Researcher: The target is a DUF7574 domain-containing protein from Actinomycetes, possibly just one domain of it.

Target sequence: MRANIYFSPEKSGLSIVGELDFSDGNYCFNYTVVWQNNTTHRLYMADDAGCSCPSPFEDTAIGDLTEITTPQVLITHLNKRFAAASNPSCDLGDIGALIQKARDIGNFTIDRAA

Starting binder sequence: PSEDELEEIEREYEQLVAMDKRMRAKDLALVEARAAAAPEPGSEAARREKAESVRKVNEEHEEFLRKARRKYEREVSQ

Predicted complex (target, then binder):
């Protein structure tokens, strides 16, 4: 049995950096979650949405995550999601805070040294 | 199920209960904000709409917990 990376991220060597909900409530979720690998400190993201049904990210494996190779990857993704949402639960302040935290703790060096 | 699998099933159930708590709090806060922003706050129409919205949130809350419990029971018994 595979542990859920959202409910038990530590069992996959991950920590949740933050999450944003782009749903408008009504017992629905529409999350973007940012994880950090506990060893490499690299950052990853994924989206999942649902209503009144499955656990978030229950079908998401580590290989399904998108690496945030630069802060711009995260910025572009979150701005696109925010622009597409009708009445998102998160706001621009929440988005800015997550971006700043990612910039502060993320390891983005792979693109230079190898 | 193995001991590790039972641990994950219990963790999932606990996290769904925590999710419900957050969703309910969020939705009730939105109901309050919409009621406060109504054209005639405190009117009978506004109060009736608010009460109906609260009723719907509570119905979703109960259904969510029922589904979470059934999922837990099914997985434990596999």
């Amino acid at each position: 049995m595979r542990a859920n990376i959202y409910f038990s991220p530590e069992k996959s060597g991950l920590s949740i950096v933050g999450e944003l909900d782009f749903s408008d409530g009504n017992y629905c979720f529409n999350y973007t979650v940012v994880w950090q690998n506990n060893t490499t400190h690299r950052l990853y993201m994924a989206d999942d949405a649902g209503c009144s049904c499955p656990s978030p990210f229950e079908d998401t494996a580590i290989g399904d995550l998108t690496e945030i190779t630069t802060p711009q990857v995260l910025i572009t993704h979150l701005n696109k999601r925010f622009a597409a949402a009708s009445n998102p639960s998160c706001d621009l302040g929440d988005i800015g805070a997550l971006i700043q935290k990612a910039r502060d703790i993320g390891n983005f060096t792979i693109d230079r040294a190898a | 199920p193995s001991e590790d699998e039972l641990e994950e099933i219990e963790r999932e159930y606990e996290q769904l209960v925590a999710m419900d708590k957050r969703m309910r709090a969020k939705d009730l806060a939105l109901v309050e904000a919409r009621a406060a922003a109504a054209p005639e706050p405190g009117s009978e129409a506004a109060r009736r709409e608010k009460a109906e919205s609260v009723r719907k949130v509570n119905e979703e809350h109960e259904e969510f917990l029922r589904k979470a419990r059934r999922k837990y029971e099914r997985e434990v018994s596999q």

How does this 78-residue minibinder sit?

Modeller: Its first helix runs past target Phe7 and Tyr27, with salt bridges to target Glu10, Lys11 and Asp21. The second helix also meets Tyr27 and reaches the target loop around Ser52. No binder here has been made or assayed, so structures and outcomes alike are predictions.

Researcher: The first mutant has histidine in place of Arg11, methionine in place of Gln15 and glycine in place of Glu60. On the target, Arg11 bonds to Phe7's backbone and pairs with Glu10, Gln15 rests on Phe7, and Glu60 on Tyr27.

Modeller: It is expected to be a stronger binder and becomes the current lead, carrying all three swaps forward. His11 keeps the backbone bond without the salt bridge, and Gly60 only grazes target Tyr27. Met15 lies on target Phe7, plausibly a better partner for that ring than polar glutamine, though no swap is isolated.

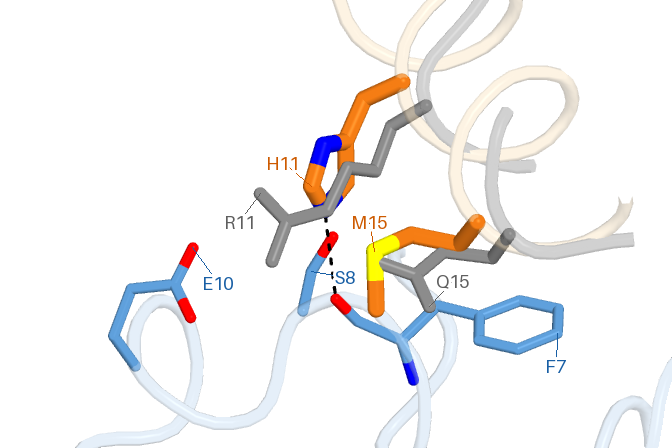
Histidine in place of Arg11 and methionine in place of Gln15 near target Phe7, Ser8 and Glu10, with old side chains gray, new ones orange and target residues blue. Only one of the repeated predictions is pictured each time, with dashes for its possible hydrogen bonds; a bond that most other predictions lack is treated as absent in the text.

Researcher: What about aspartate in place of Glu40, tyrosine in place of Phe64 and glutamine in place of Lys67? Glu40 has no steady contact, Phe64 sits against target Tyr27 and Pro54, and Lys67 bonds to target Ser52's backbone.

Modeller: This is expected to be a much weaker binder. Tyr64 bonds to target Pro54's backbone but leaves Tyr27, Gln67 hardly reaches the target, and Asp40 stays clear. Binder Asp20 loses its bonds to Tyr27, so the added hydroxyl may disturb that site.

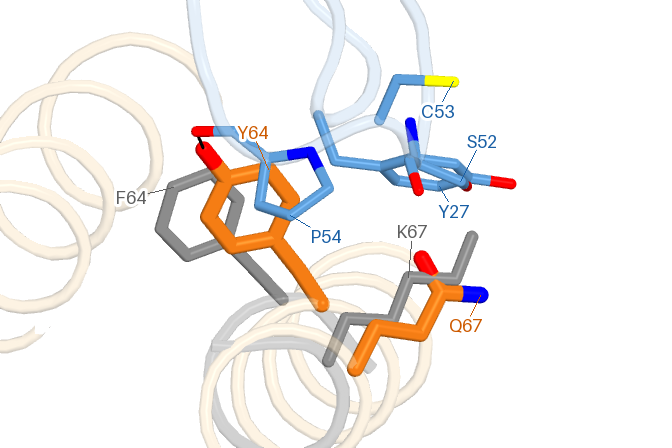
Tyrosine in place of Phe64 and glutamine in place of Lys67, with target Tyr27, Ser52 and Pro54.

Researcher: And asparagine in place of Glu12, phenylalanine in place of Met23 and arginine in place of Lys26? On the target, Glu12 touches Phe7 and Ser55, Met23 covers Tyr27 and Cys28, and Lys26 engages Asp21 and Ser89.

Modeller: Predicted binding is about the same, so the current lead stays. Asn12 loses the bond to target Ser55, and Phe23 trades Cys28 for Phe29. Arg26 keeps the Asp21 salt bridge and bonds to target Ser23 and Cys28. Gains and losses may cancel.

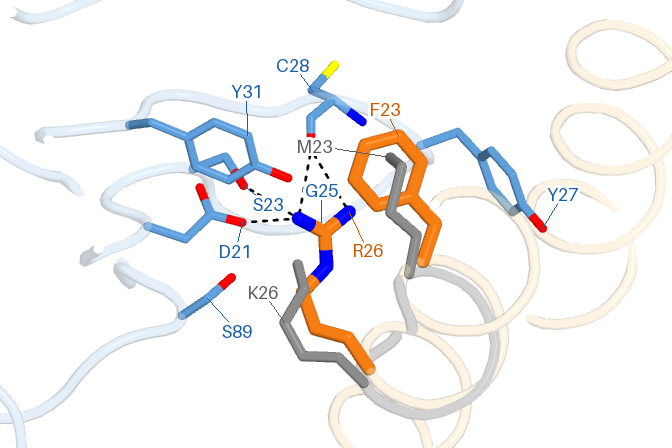
Arginine in place of Lys26 and phenylalanine in place of Met23, with target Asp21, Ser23, Tyr27 and Cys28.

Researcher: Next come valine in place of Ile9, leucine in place of Met15 and asparagine in place of Arg22. Ile9 touches target Met1, Met15 touches Phe7, and Arg22 hydrogen-bonds to Tyr6.

Modeller: A much weaker binder is expected. Leu15 still meets target Phe7, but Val9 only brushes Met1 and Asn22 loses Tyr6. The shorter side chains probably lack the reach.

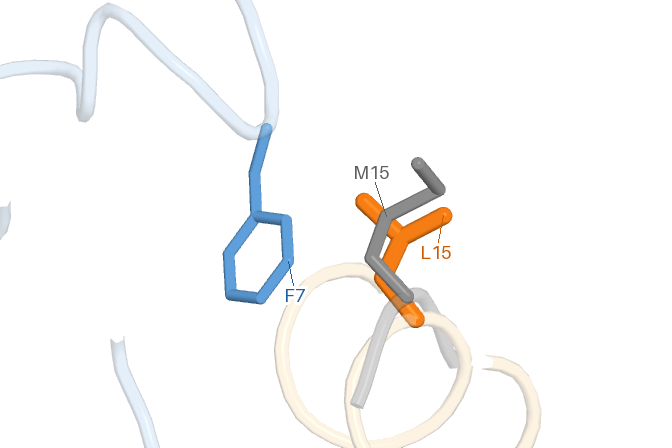
Leucine in place of Met15 beside target Phe7.

Researcher: Suppose we have glutamate in place of Ile9, threonine in place of Arg34 and tryptophan in place of His61. Ile9 meets target Met1, Arg34 bonds to the backbone of target Asp24 and Asn87, and His61 leans on Tyr27.

Modeller: That is expected to be a far weaker binder, with no reliable placement on the target. Lost bonds from Arg34 or crowding by tryptophan could contribute, but there are no trustworthy contacts to check.

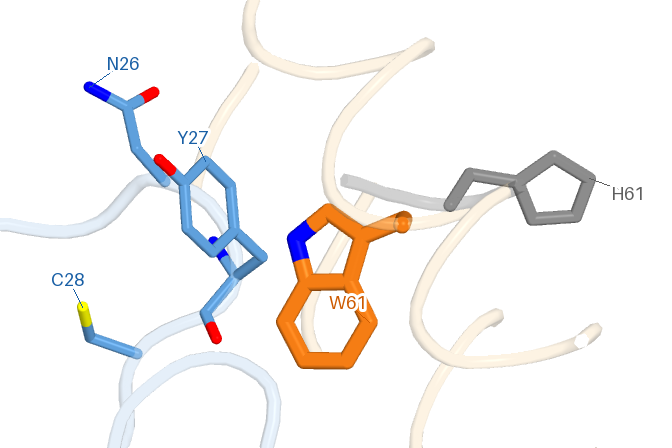
Tryptophan in place of His61, with target Asn26, Tyr27 and Cys28.

Researcher: How about valine in place of Ile9, threonine in place of Asp27 and valine in place of Leu30? On the target, Ile9 contacts Met1, Asp27 bonds to the backbone of Asn26 and Tyr27, and Leu30 rests on Ser89.

Modeller: It too is expected to be a much weaker binder. Neither valine keeps a steady contact, and Thr27 merely skims the target loop. Aspartate's carboxylate probably suits those backbone groups better, and branching close to the backbone tends to destabilize helices.

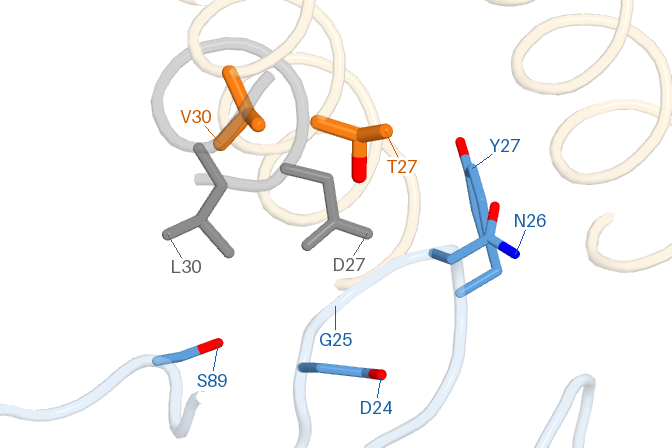
Threonine in place of Asp27 and valine in place of Leu30, with target Asn26, Tyr27 and Ser89.

Researcher: Consider histidine in place of Met15, alanine in place of Gly60 and serine in place of His61. Met15 lies on target Phe7, while Gly60 grazes Tyr27 and His61 presses against it.

Modeller: The expectation is a weaker binder. His15 keeps target Phe7, Ala60 touches Tyr27, and Ser61 bonds to it. However, binder Met19 loses target Phe29 and Tyr31, and binder Arg22 loses Tyr6, which may outweigh the gains.

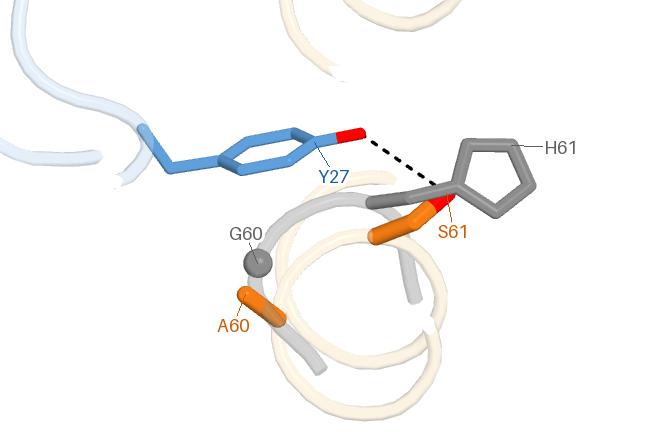
Serine in place of His61 and alanine in place of Gly60 beside target Tyr27.

Researcher: What of alanine in place of Asp4, leucine in place of Asp20 and tyrosine in place of His61? Asp4 has no steady partner, Asp20 hydrogen-bonds to target Tyr27, and His61 touches the same residue.

Modeller: This one is expected to be a far weaker binder. Tyr61 stays on target Tyr27 and Ala4 stays clear, but Leu20 loses contact. Leucine's side chain cannot hydrogen-bond, a likely part of the cost.

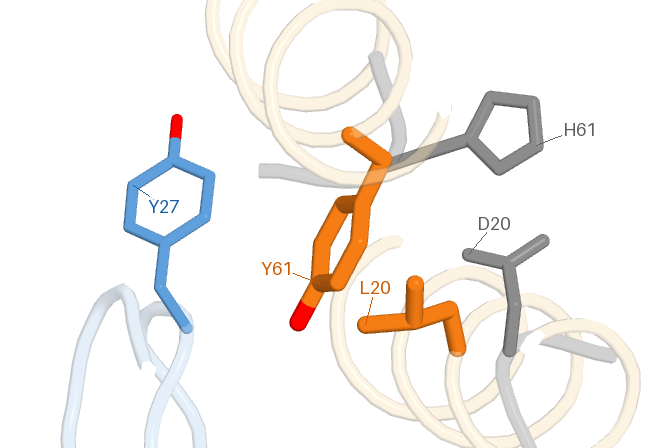
Leucine in place of Asp20 and tyrosine in place of His61 beside target Tyr27.

Researcher: Take alanine in place of Leu30, tyrosine in place of Gly60 and lysine in place of Phe64. On the target, Leu30 meets Ser89, Gly60 skims Tyr27, and Phe64 spans Tyr27 and Pro54.

Modeller: A far weaker binder is expected, and its position is uncertain. Tyrosine may not fit where glycine sits, and lysine puts a charge between two target rings, but both explanations are tentative.

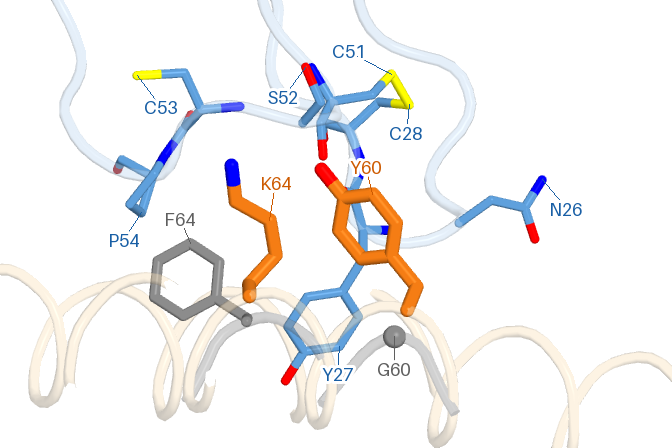
Tyrosine in place of Gly60 and lysine in place of Phe64, overlaid on the current lead's pose near target Tyr27, Ser52 and Pro54.

Researcher: And lysine in place of Arg22, serine in place of Val57 and isoleucine in place of Phe64? Arg22 bonds to target Tyr6, Val57 touches Tyr27, and Phe64 touches Tyr27 and Pro54.

Modeller: This is expected to be a much weaker binder. Lys22 and Ser57 hold no steady contacts, and Ile64 trades target Pro54 for Ser52. Binder Asp20 again loses its bonds to Tyr27, suggesting that Phe64 helps organize this site.

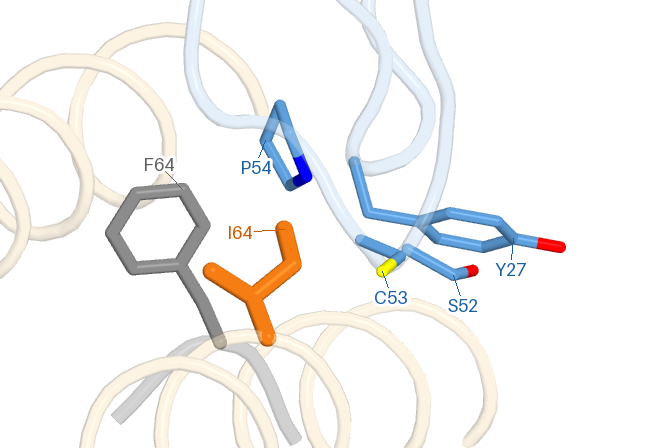
Isoleucine in place of Phe64, with target Tyr27, Ser52 and Pro54.

Researcher: Now leucine in place of Met15, alanine in place of Gly60 and glutamate in place of Arg70. Met15 contacts target Phe7, Gly60 brushes Tyr27, and Arg70 has no steady contact.

Modeller: The mutant is expected to be a far weaker binder, although Leu15 meets target Phe7, Ala60 meets Tyr27 and Glu70 stays clear. Those contacts don't explain it. As in the earlier Leu15 mutant, binder His11 loses its bond to Phe7, so branched leucine may unsettle its neighbours.

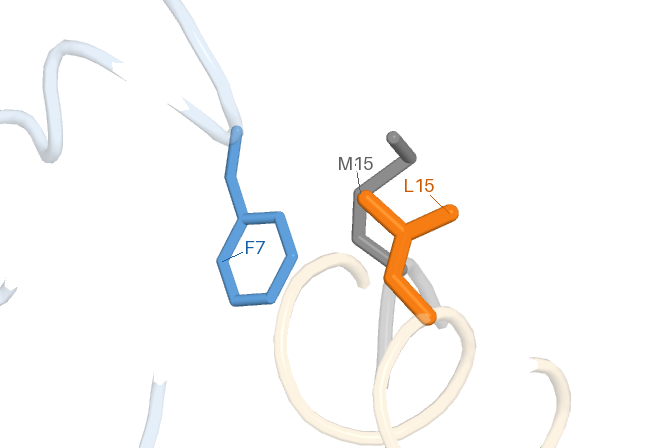
Leucine in place of Met15 next to target Phe7.

Researcher: What happens with glutamine in place of Glu5, glycine in place of Lys26 and proline in place of Leu30? Glu5 grazes target Met1, Lys26 pairs with Asp21, and both Lys26 and Leu30 touch target Ser89.

Modeller: We should expect a much weaker binder. Gln5 changes little, but Gly26 and Pro30 lose the target, and binder Asp20 leaves Tyr27. Besides removing a salt bridge, these swaps probably destabilize the helix.

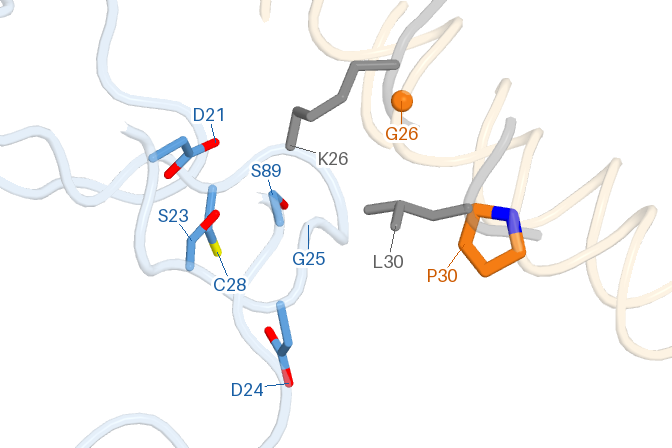
Glycine in place of Lys26 and proline in place of Leu30, with target Asp21 and Ser89.

Researcher: Then there is leucine in place of Met15, leucine in place of Met19 and serine in place of His61. On the target, Met15 touches Phe7, Met19 nestles among Phe7, Phe29, Tyr31 and Pro56, and His61 meets Tyr27.

Modeller: It is expected to be a far weaker binder. Ser61 retains target Tyr27, but Leu15 moves to Met1 and Leu19 keeps only Pro56. Methionine's long, flexible chain probably fits among those rings better.

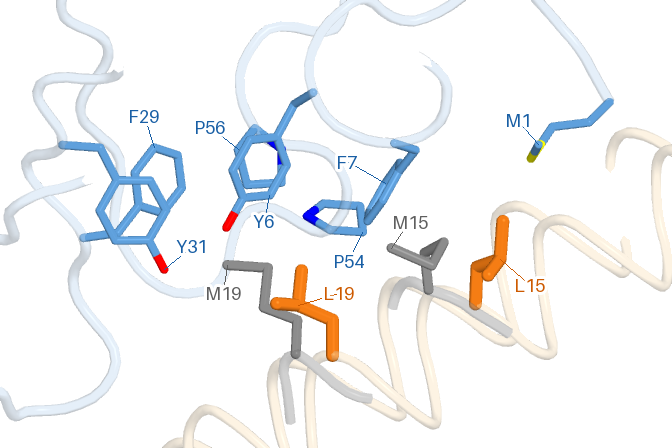
Leucine in place of both Met19 and Met15, with target Met1, Phe7, Phe29, Tyr31 and Pro56.

Researcher: How about arginine in place of Leu16, phenylalanine in place of Met19 and arginine in place of Lys67? Leu16 touches target Phe7 and Pro54, Met19 sits in that aromatic cluster, and Lys67 bonds to target Ser52.

Modeller: A much weaker binder is expected, and the pose shifts. Arg16 pairs with target Glu58 and Arg67 bonds to Cys53's backbone, but Phe19 misses Phe29 and Tyr31. Its rigid ring may displace the helix.

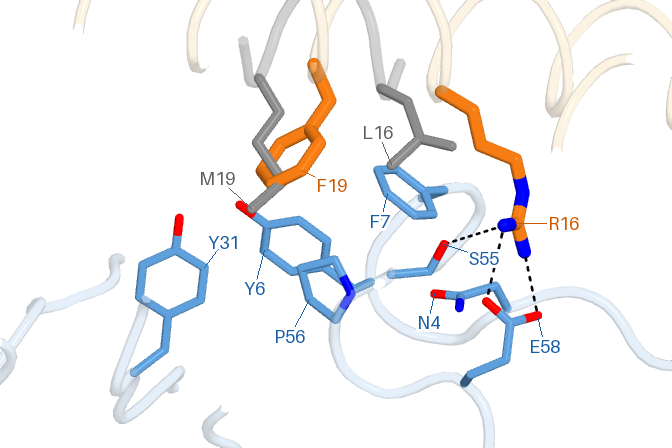
Phenylalanine in place of Met19 and arginine in place of Leu16, with target Tyr6, Phe7, Tyr31 and Glu58.

Researcher: And aspartate in place of Glu5, proline in place of Leu16 and alanine in place of Arg22? On the target, Glu5 skims Met1, Leu16 meets Phe7 and Pro54, and Arg22 bonds to Tyr6.

Modeller: That is expected to be a far weaker binder, with no dependable pose. Proline could kink the first helix, and alanine's side chain cannot bond to target Tyr6.

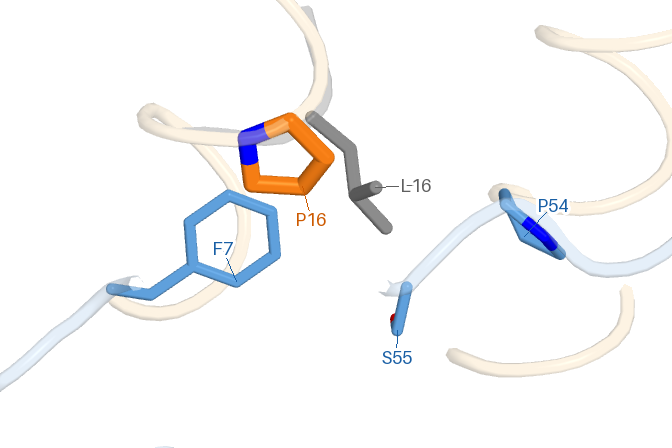
Proline in place of Leu16, overlaid on the current lead's pose near target Phe7, Pro54 and Ser55.

Researcher: What about arginine in place of Leu16, arginine in place of His61 and glutamine in place of Lys67? Leu16 rests on target Phe7 and Pro54, His61 on Tyr27, and Lys67 bonds to Ser52.

Modeller: This is expected to be a stronger binder and becomes the current lead. Arg16 keeps both contacts and adds a bond to target Pro54's backbone, its long stem apparently standing in for leucine. Arg61 stays on target Tyr27, Gln67 meets Pro54, and binder Gly60's backbone bonds to Ser52. Arg16 and Gln67 each also appear in a mutant predicted to be much weaker, so context seems to matter and no single swap earns the credit.

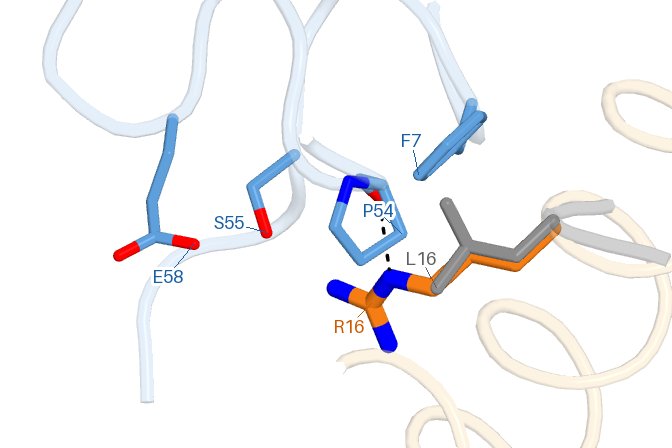
Arginine in place of Leu16, with target Phe7, Pro54, Ser55 and Glu58.

Researcher: Which design is best overall?

Modeller: That one, carrying His11, Met15, Arg16, Gly60, Arg61 and Gln67. It has a confidently predicted interface and is expected to be a much stronger binder than the start.

Final binder sequence: PSEDELEEIEHEYEMRVAMDKRMRAKDLALVEARAAAAPEPGSEAARREKAESVRKVNEGREEFLRQARRKYEREVSQ

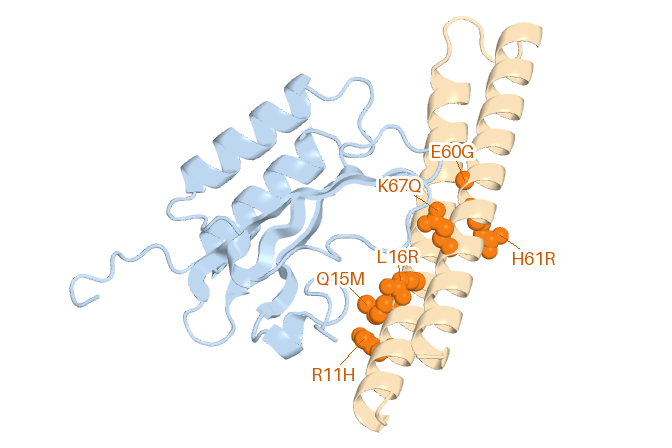
The whole final complex, with the target pale blue, the binder pale orange and side chains that differ from the start as orange spheres.

Researcher: So what does this target want?

Modeller: The predictions favor flexible, nonpolar methionines at binder positions 15 and 19 against target Phe7 and its aromatic neighbours, with a long side chain at 16 spanning Phe7 and Pro54. Around target Tyr27, they favor hydrogen-bonding aspartates at binder positions 20 and 27, phenylalanine at 64 and glycine at 60. Binder Arg22 serves target Tyr6, lysine or arginine at 26 serves Asp21, and binder Leu30 and Arg34 hold the loops around target Ser89 and Asp24.

They disfavor helix-breaking residues in the first helix's contact face, leucine at 15, replacing Met19 or Phe64, and shortening Ile9, Arg22 or Leu30. Because the swaps come in groups, each preference remains an inference.